Our target is a bacterial protein-tyrosine-phosphatase, with this sequence: MKKILFVCHGNICRSAMAEFIMKDLVKKEEMSDQFYIESAATSTEELGNDMYAPAKQKLREKGIPFSRHYARQVTKKDYKLFDYILVMDSNNQRNIKRIIPHNPDHKIHLLLDGKNIADPWYTDDFETAYQDILKGCQTWLDRIIWKKY

The starting design is a minibinder of 66 residues: SIEQRIAELKAELKAAKEIKKELIAEAEARGEEDPRNNPDVKAVMKIIFALHDEIFKLEEYLKDHQ

Here is the predicted structure of the unmutated complex.
């Protein structure tokens, strides 16, 4: 079983979207039983909150199923539990170190190689965020299936 | 009507988003590194979040009662 944790600042937009997008991708590959997928935040600002409604609206528009979400913060135990910890931008990469200061197993990566996924909390651009997240999820699913990471 | 209520909420949302843009621009002009920590930005975002949530719920209701 492969365990994936998506991480962003608040866990109500980007990382929550990534969780449901990846769940849908693995379902379409008939591999749901081989993956355990969650999301979390670096901050505590949105604890317990559902996905931001425009993010839900975007997922519905794209035909991606989702359920009631409960935002949570990343913990030190998440490093041991997950095989891959995929962050949305360089700020997430920096901020996760305050909770998980060492990455000896090289589990923590940007979701989209060499690029920040813009925070739709600021941009109001959920389409660009969706497309970037989808691209990152597709790339990582392919890598994990072929065991290149 | 529910449709009229949605339209009113969308107008309020548009106004609130313009205020957010102005507050972020002012914070950046003052040299603030992270507008998310600005208390006025936080206050308007709570309003924006609530407006989006209410619109989403009302639109879901309309879809269920087509």
């Amino acid at each position: 079983m492969k365990k994936i944790l998506f991480v962003c600042h608040g866990n109500i937009c980007r990382s929550a979207m990534a969780e449901f997008i990846m769940k849908d991708l693995v379902k379409k590959e008939e591999m749901s039983d081989q993956f355990y997928i969650e999301s979390a935040a670096t901050s505590t600002e949105e604890l317990g909150n559902d996905m931001y409604a425009p993010a839900k609206q975007k997922l519905r528009e794209k035909g991606i199923p989702f359920s009631r979400h409960y935002a949570r913060q990343v913990t030190k135990k998440d490093y041991k539990l997950f095989d891959y910890i995929l962050v949305m931008d360089s700020n997430n990469q920096r901020n996760i170190k305050r909770i998980i200061p060492h990455n000896p197993d090289h589990k923590i990566h940007l979701l989209l190689d060499g690029k920040n996924i813009a925070d739709p909390w600021y941009t109001d651009d959920f389409e660009t965020a969706y497309q970037d997240i989808l691209k990152g999820c597709q790339t990582w699913l392919d890598r994990i299936i072929w065991k290149k990471y | 009507s529910i449709e009229q209520r949605i339209a009113e909420l969308k107008a309020e949302l548009k106004a609130a988003k313009e205020i957010k843009k102005e507050l972020i621009a002012e914070a950046e002009a003052r040299g603030e590194e992270d507008p998310r920590n600005n208390p006025d930005v936080k206050a308007v975002m709570k309003i924006i979040f609530a407006l989006h949530d209410e619109i989403f719920k009302l639109e879901e209701y309309l879809k269920d009662h087509q």

The site combines helical target residues, including Ala53, Pro54, Lys56, Arg60, Trp121 and Tyr122, with loop residues such as His9, Ile12, Tyr52 and Asp124. The binder's first helix and the following loop approach the region around Trp121 and Tyr122, while its second helix runs from there past Tyr52 to Arg60. Every structure and every effect on binding here is a computed prediction, plausible but unmeasured.

A script chooses the replacements, and each variant is built on and compared with the best so far, which we call the working design.

## Variant 1: position 35

We begin in the binder's loop with Pro35Met, and the modelled interface improves. Proline rests against the target's Tyr122, and so does methionine, whose longer, flexible side chain may fit the ring better. Binder Lys20 also gains a salt bridge to target Asp124, so the benefit could be partly indirect. Met35 joins the working design.

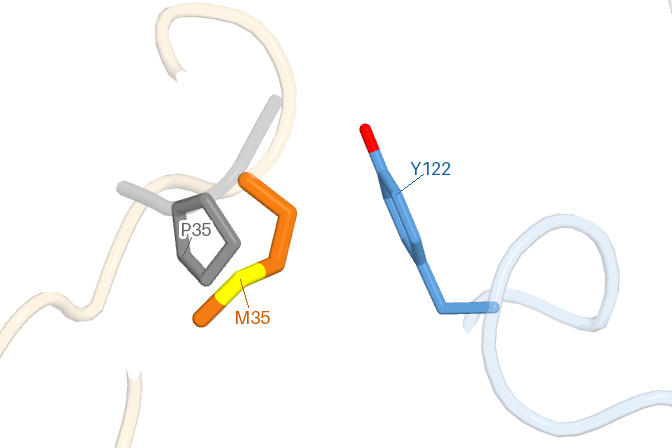
Pro35Met beside target Tyr122, with the old side chain in gray, the new one in orange and the target's residues in blue. Only one of the repeated predictions is pictured each time, with dashes for its possible hydrogen bonds; the text goes by what most predictions agree on, which may be fewer bonds.

## Variant 2: position 24

With Ile24Val, in the first helix, the modelled interface deteriorates sharply. The isoleucine lies against target Tyr122. Valine is just one carbon smaller, yet the complex no longer has a reliable predicted arrangement. We can suspect that this spot needs a close hydrophobic fit, and Ile24 stays.

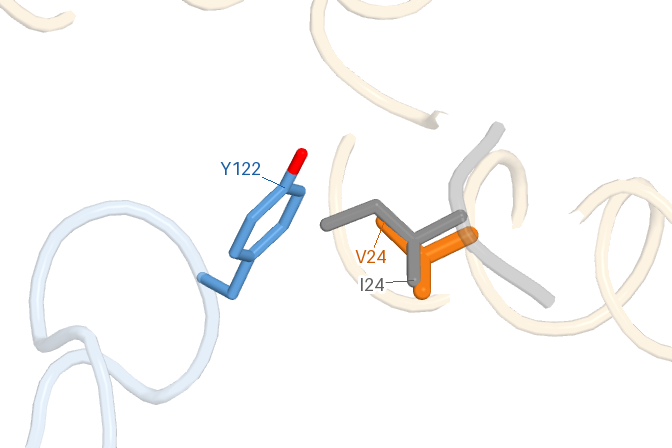
Ile24Val, shown with target Tyr122.

## Variant 3: positions 17 and 60

Now take Lys17Met in the first helix together with Glu60Ala in the second. The modelled interface deteriorates. Binder Lys17 forms a salt bridge with target Asp124, where methionine offers only uncharged contact. Binder Glu60 pairs with target Arg60, which alanine hardly reaches. The binder's Arg36 also loses its hydrogen bond to target His9. Lost charge pairing is a likely cost, though we cannot divide it between the replacements. Neither is kept.

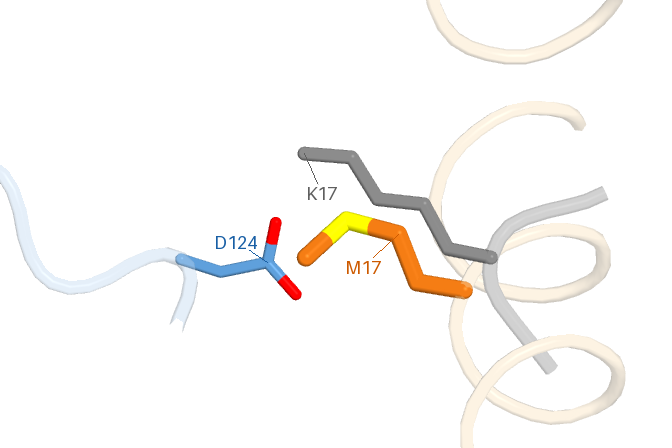
Lys17Met next to target Asp124.

## Variant 4: positions 59 and 60

Glu59Phe and Glu60Gln, neighbours in the second helix, bring a severe deterioration in the modelled interface. Beforehand, Glu59 only grazes target Gln57, while Glu60 has its salt bridge to Arg60. Afterwards, the binder cannot be placed with confidence. Glutamine has glutamate's shape without its charge, which may matter opposite an arginine, but the bulky phenylalanine could also be responsible. Both glutamates remain.

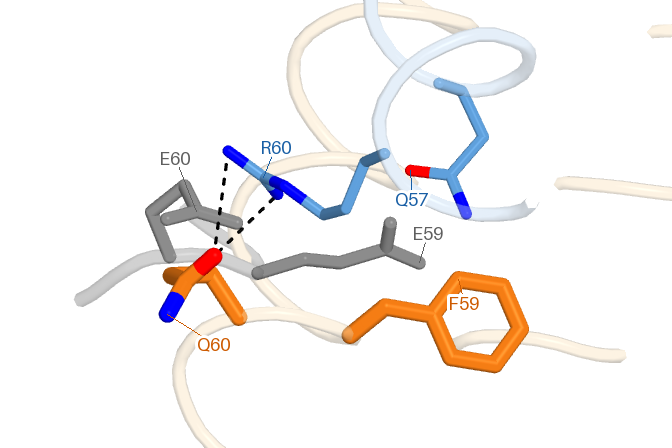
Glu59Phe and Glu60Gln, with target Gln57 and Arg60.

## Variant 5: positions 49 and 60

Still in the second helix, we combine Phe49Leu with Glu60Ser, and the modelled interface deteriorates greatly. The binder's Phe49 nestles among target Ile12, Tyr52 and Trp121. Leucine is hydrophobic too but lacks the broad, flat ring, and serine cannot supply Glu60's charge pairing with Arg60. With no dependable model of the new complex, either explanation is possible. We discard the pair.

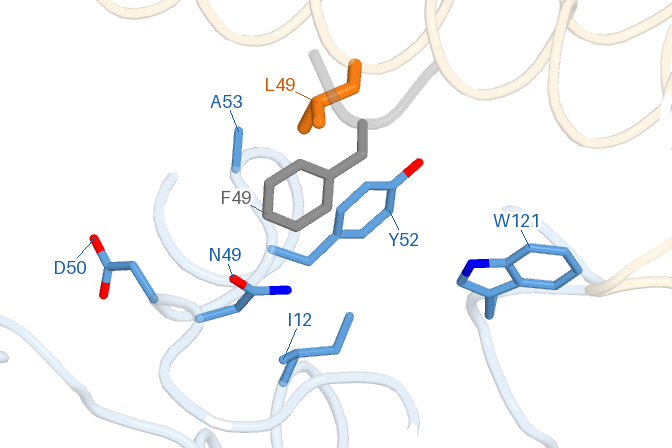
Phe49Leu among target residues including Ile12, Tyr52 and Trp121.

## Variant 6: position 24

What about Ile24Arg in the first helix? The modelled interface deteriorates steeply. Like isoleucine, arginine contacts target Tyr122, and it adds a hydrogen bond to that residue's backbone. Binder Val41 also picks up contact with target Trp121. These gains do not explain the outcome. Taken with valine, the result suggests that isoleucine's particular size and nonpolar shape suit this place, so we keep it.

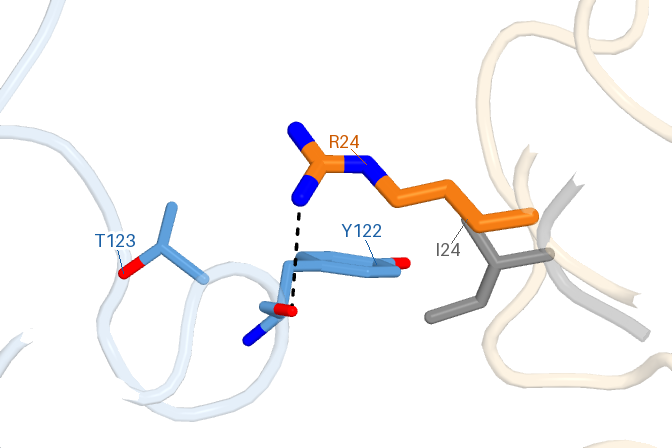
Ile24Arg alongside target Tyr122 and Thr123.

## Variant 7: position 53

Under Asp53His, in the second helix, the modelled interface suffers a large deterioration. The aspartate only brushes target Ala53 and Lys56, and histidine makes no consistent contact with the target. Farther off, binder Lys20 loses its salt bridge to Asp124. Perhaps a negative charge near Lys56 helps, but such light contacts leave the size of the effect unexplained. Asp53 is retained.

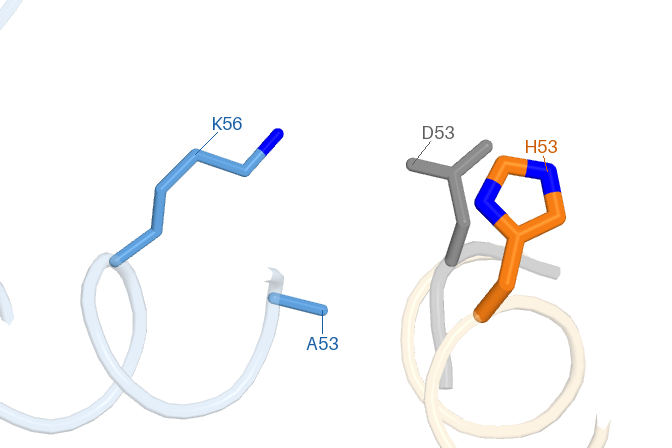
Asp53His near target Ala53 and Lys56.

## Variant 8: positions 49 and 56

Phe49Asp and Phe56Glu put acids into the second helix, and the modelled interface deteriorates heavily. Binder Asp49 touches and hydrogen-bonds to target Tyr52, but lacks the ring's contacts with Ile12 and Trp121. Binder Phe56 lies across target Ala53, Lys56, Gln57 and Arg60; glutamate instead forms salt bridges with Lys56 and Arg60.

Why might attractive polar contacts fall short? Charged groups are costly to pull out of water, and they probably cannot make up for the surface the rings cover. The working design keeps both phenylalanines.

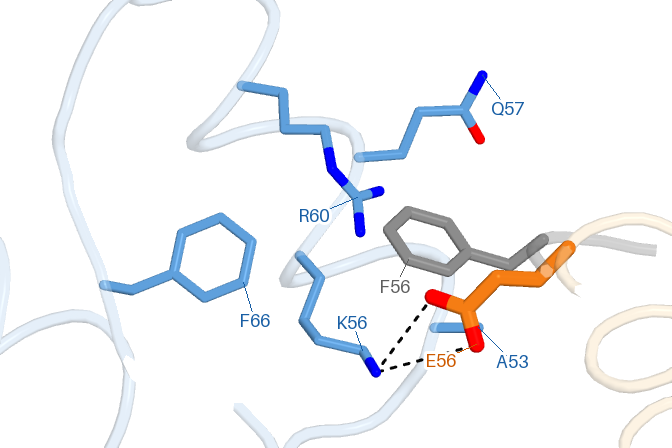
Phe56Glu with target Ala53, Lys56, Gln57, Arg60 and Phe66.

## Variant 9: position 56

Phe56Met comes on its own, and the modelled interface deteriorates drastically. The ring's packing against target Ala53, Lys56, Gln57 and Arg60 gives way to a complex whose geometry is uncertain. Methionine is also nonpolar, so hydrophobicity alone seems insufficient. A rigid, flat ring may be what suits the nonpolar stretches of those long target side chains. Phe56 stays.

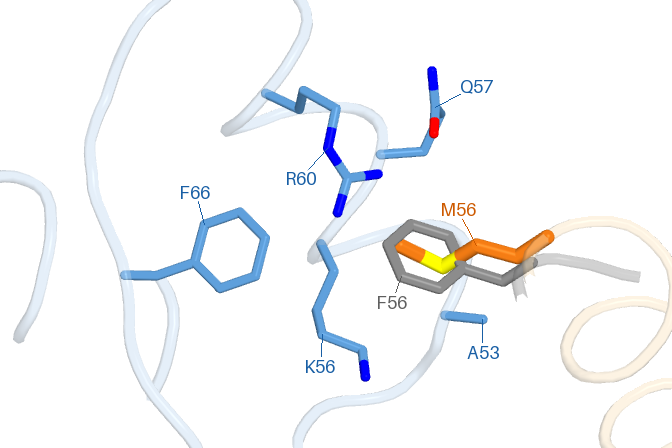
Phe56Met against target Ala53, Lys56, Gln57, Arg60 and Phe66.

## Variant 10: positions 36 and 60

Pairing Arg36Lys in the loop with Glu60Pro in the second helix makes the modelled interface deteriorate. Lysine preserves arginine's packing against target His9, Trp121 and Tyr122 and its salt bridge to Asp119. Gone are the hydrogen bonds to His9 and Tyr122 and the salt bridges to Glu45 and Glu46. Proline touches target Arg60 without pairing with its charge, and tends to disrupt helices. Binder Lys20 also loses a hydrogen bond to Tyr122's backbone. Either replacement could be responsible, and neither goes forward.

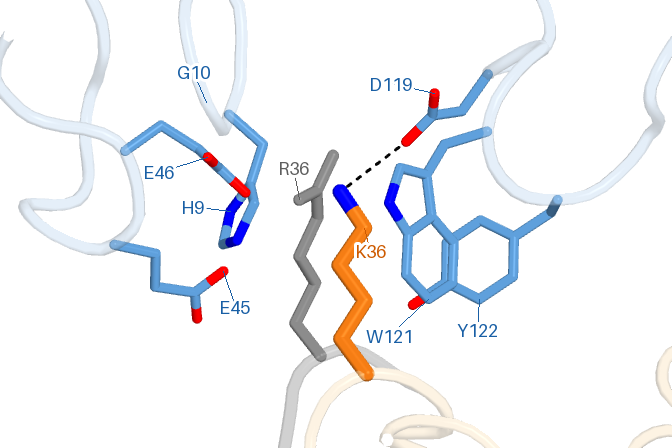
Arg36Lys amid target residues including His9, Glu45, Glu46, Asp119, Trp121 and Tyr122.

## Variant 11: positions 36 and 64

With Arg36Gln in the loop and Asp64Glu near the end of the second helix, the modelled interface improves. Glutamine still lies against target His9 and Tyr122, but gives up arginine's salt bridges and hydrogen bonds. Neither acid at position 64 has a lasting target contact. Elsewhere, binder Ile48 gains contact with Tyr52, while Lys17 loses its bridge to Asp124.

The contacts offer no clear reason for the gain, but they show that arginine's polar network is dispensable in the model. Both replacements enter the working design.

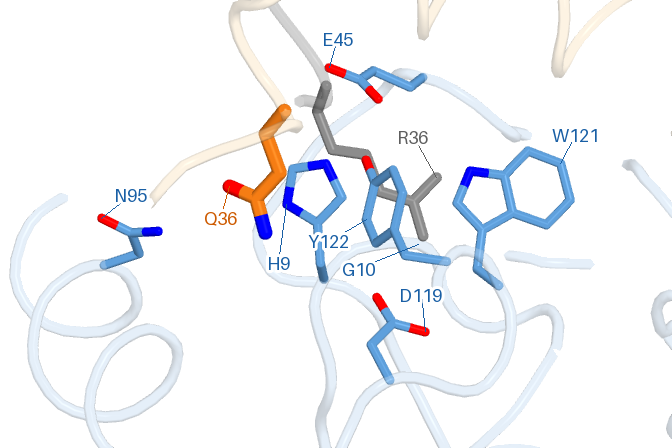
Arg36Gln with target residues including His9, Glu45, Asp119, Trp121 and Tyr122.

## Variant 12: positions 20 and 45

Next come Lys20Leu and Met45Leu, one in each helix. The modelled interface deteriorates substantially. Binder Lys20 hydrogen-bonds to the backbone of target Trp121 and Tyr122 and pairs with Asp124, while Met45 rests on Trp121. With the leucines, the binder sits differently: both meet target Trp146, and Leu45 also meets Tyr149. Leucine cannot make lysine's polar bonds, which may help fix the binder's position, though the methionine could matter too. We leave both replacements behind.

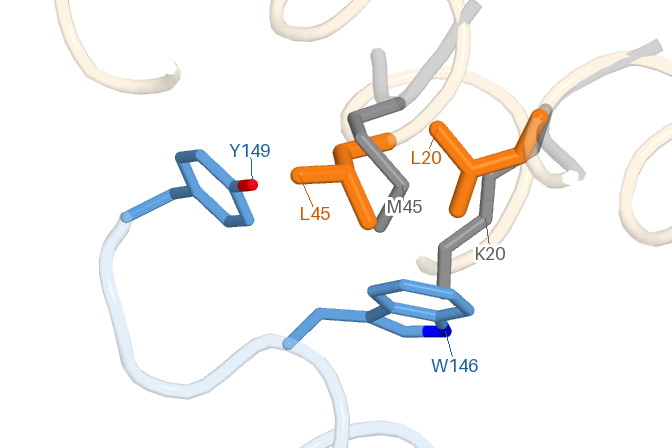
Lys20Leu and Met45Leu near target Trp146 and Tyr149, with the old binder laid onto the new pose.

## Variant 13: positions 17 and 63

For Lys17Arg in the first helix plus Lys63Ala in the second, the modelled interface deteriorates. Arginine makes a salt bridge with target Asp124, which Lys17 by now scarcely reaches. Alanine removes the binder's positive charge near target Arg60 and has no regular contact of its own. Both sound electrostatically helpful, so the contacts do not account for this result. The lysines remain.

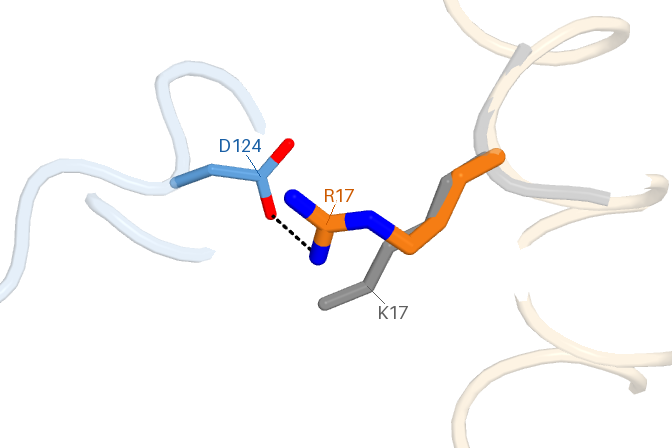
Lys17Arg beside target Asp124.

## Variant 14: position 48

Ile48Leu, in the second helix, improves the modelled interface. Isoleucine packs against target Tyr52, whereas leucine only skims it, so added contact is not the explanation. Leucine generally suits a helix better than isoleucine, which branches close to the backbone, and that may be the benefit. Leu48 is carried forward.

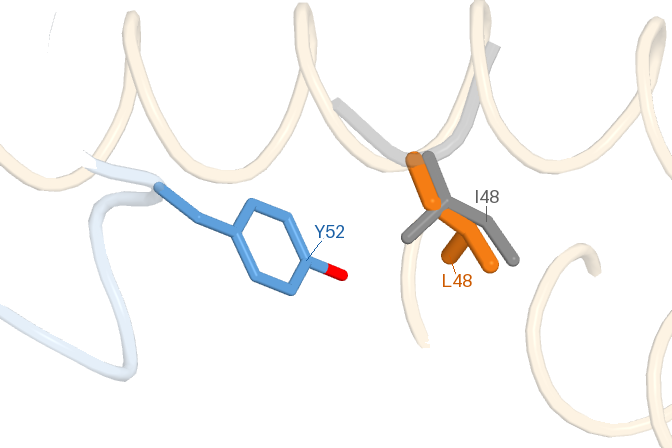
Ile48Leu next to target Tyr52.

## Variant 15: positions 36 and 49

When we make Gln36Ser in the loop and Phe49Tyr in the second helix, the modelled interface improves. Serine withdraws from glutamine's packing against target His9 and Tyr122, leaving only faint contact. Tyrosine preserves the ring's contacts with target Ile12, Asn49, Tyr52 and Trp121, and adds a hydrogen bond to the backbone of Asp50. Gaining a polar bond while keeping the packing is a plausible advantage, though serine may contribute. The working design takes both.

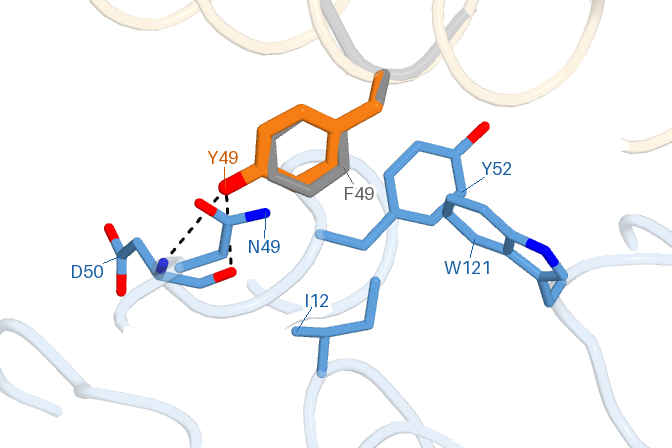
Phe49Tyr among target Ile12, Asn49, Asp50, Tyr52 and Trp121.

## Variant 16: position 59

Glu59Leu, in the second helix, leaves the modelled interface essentially unchanged. Glutamate is just within reach of target Gln57, and leucine has no persistent target contact. The position appears peripheral, and we keep Glu59.

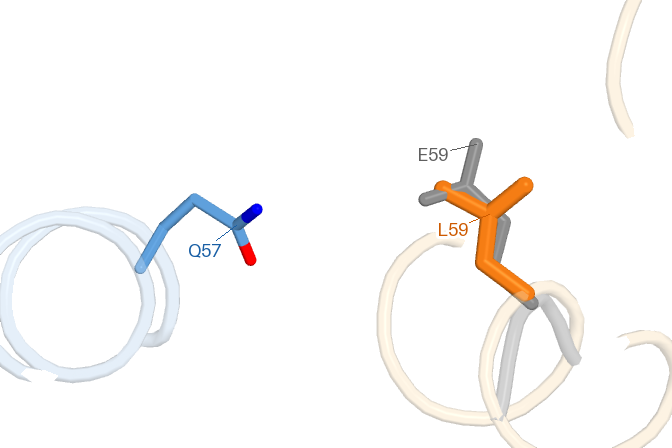
Glu59Leu near target Gln57.

## The design and its target

The best design overall is variant 15, carrying Pro35Met, Arg36Ser, Ile48Leu, Phe49Tyr and Asp64Glu. Its modelled interface is greatly improved over the start and is predicted with confidence.

Here is its sequence: SIEQRIAELKAELKAAKEIKKELIAEAEARGEEDMSNNPDVKAVMKILYALHDEIFKLEEYLKEHQ

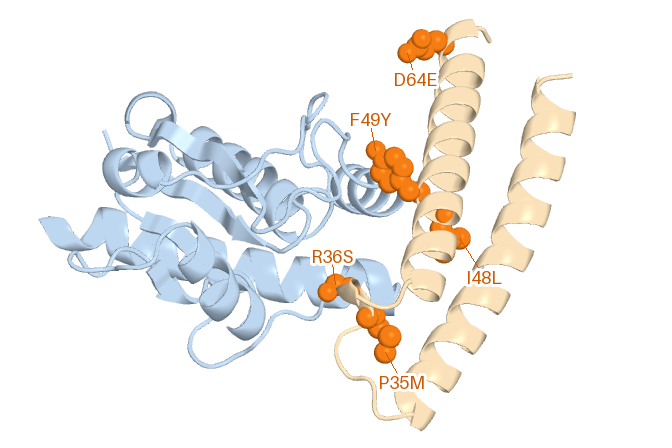
The whole final complex, with the target in pale blue, the binder in pale orange and side chains that differ from the start as orange spheres.

So what does this target want? Around its Trp121 and Tyr122, the predictions favor well-fitted hydrophobic side chains on the binder, particularly Ile24 and Met35, alongside Val41 and Met45. Binder Lys20 adds backbone hydrogen bonds and a salt bridge to Asp124.

Along the second helix, they favor aromatic rings: tyrosine at 49, between target Ile12, Tyr52 and Trp121, and phenylalanine at 56, against target Ala53 through Arg60. Binder His52 rests on Tyr52 and Pro54, though it is never varied. Leucine is preferred at 48 and aspartate at 53. Glutamate at 60 looks worth keeping opposite target Arg60, although it is only ever replaced in company. Position 36 can be small and neutral.

The predictions argue against shortening or charging Ile24, exchanging the rings for acids or nonaromatic chains, and turning Lys20 and Met45 into leucines together. At this site, an extra salt bridge or hydrogen bond is no guarantee of better predicted binding, especially when it costs well-fitted packing.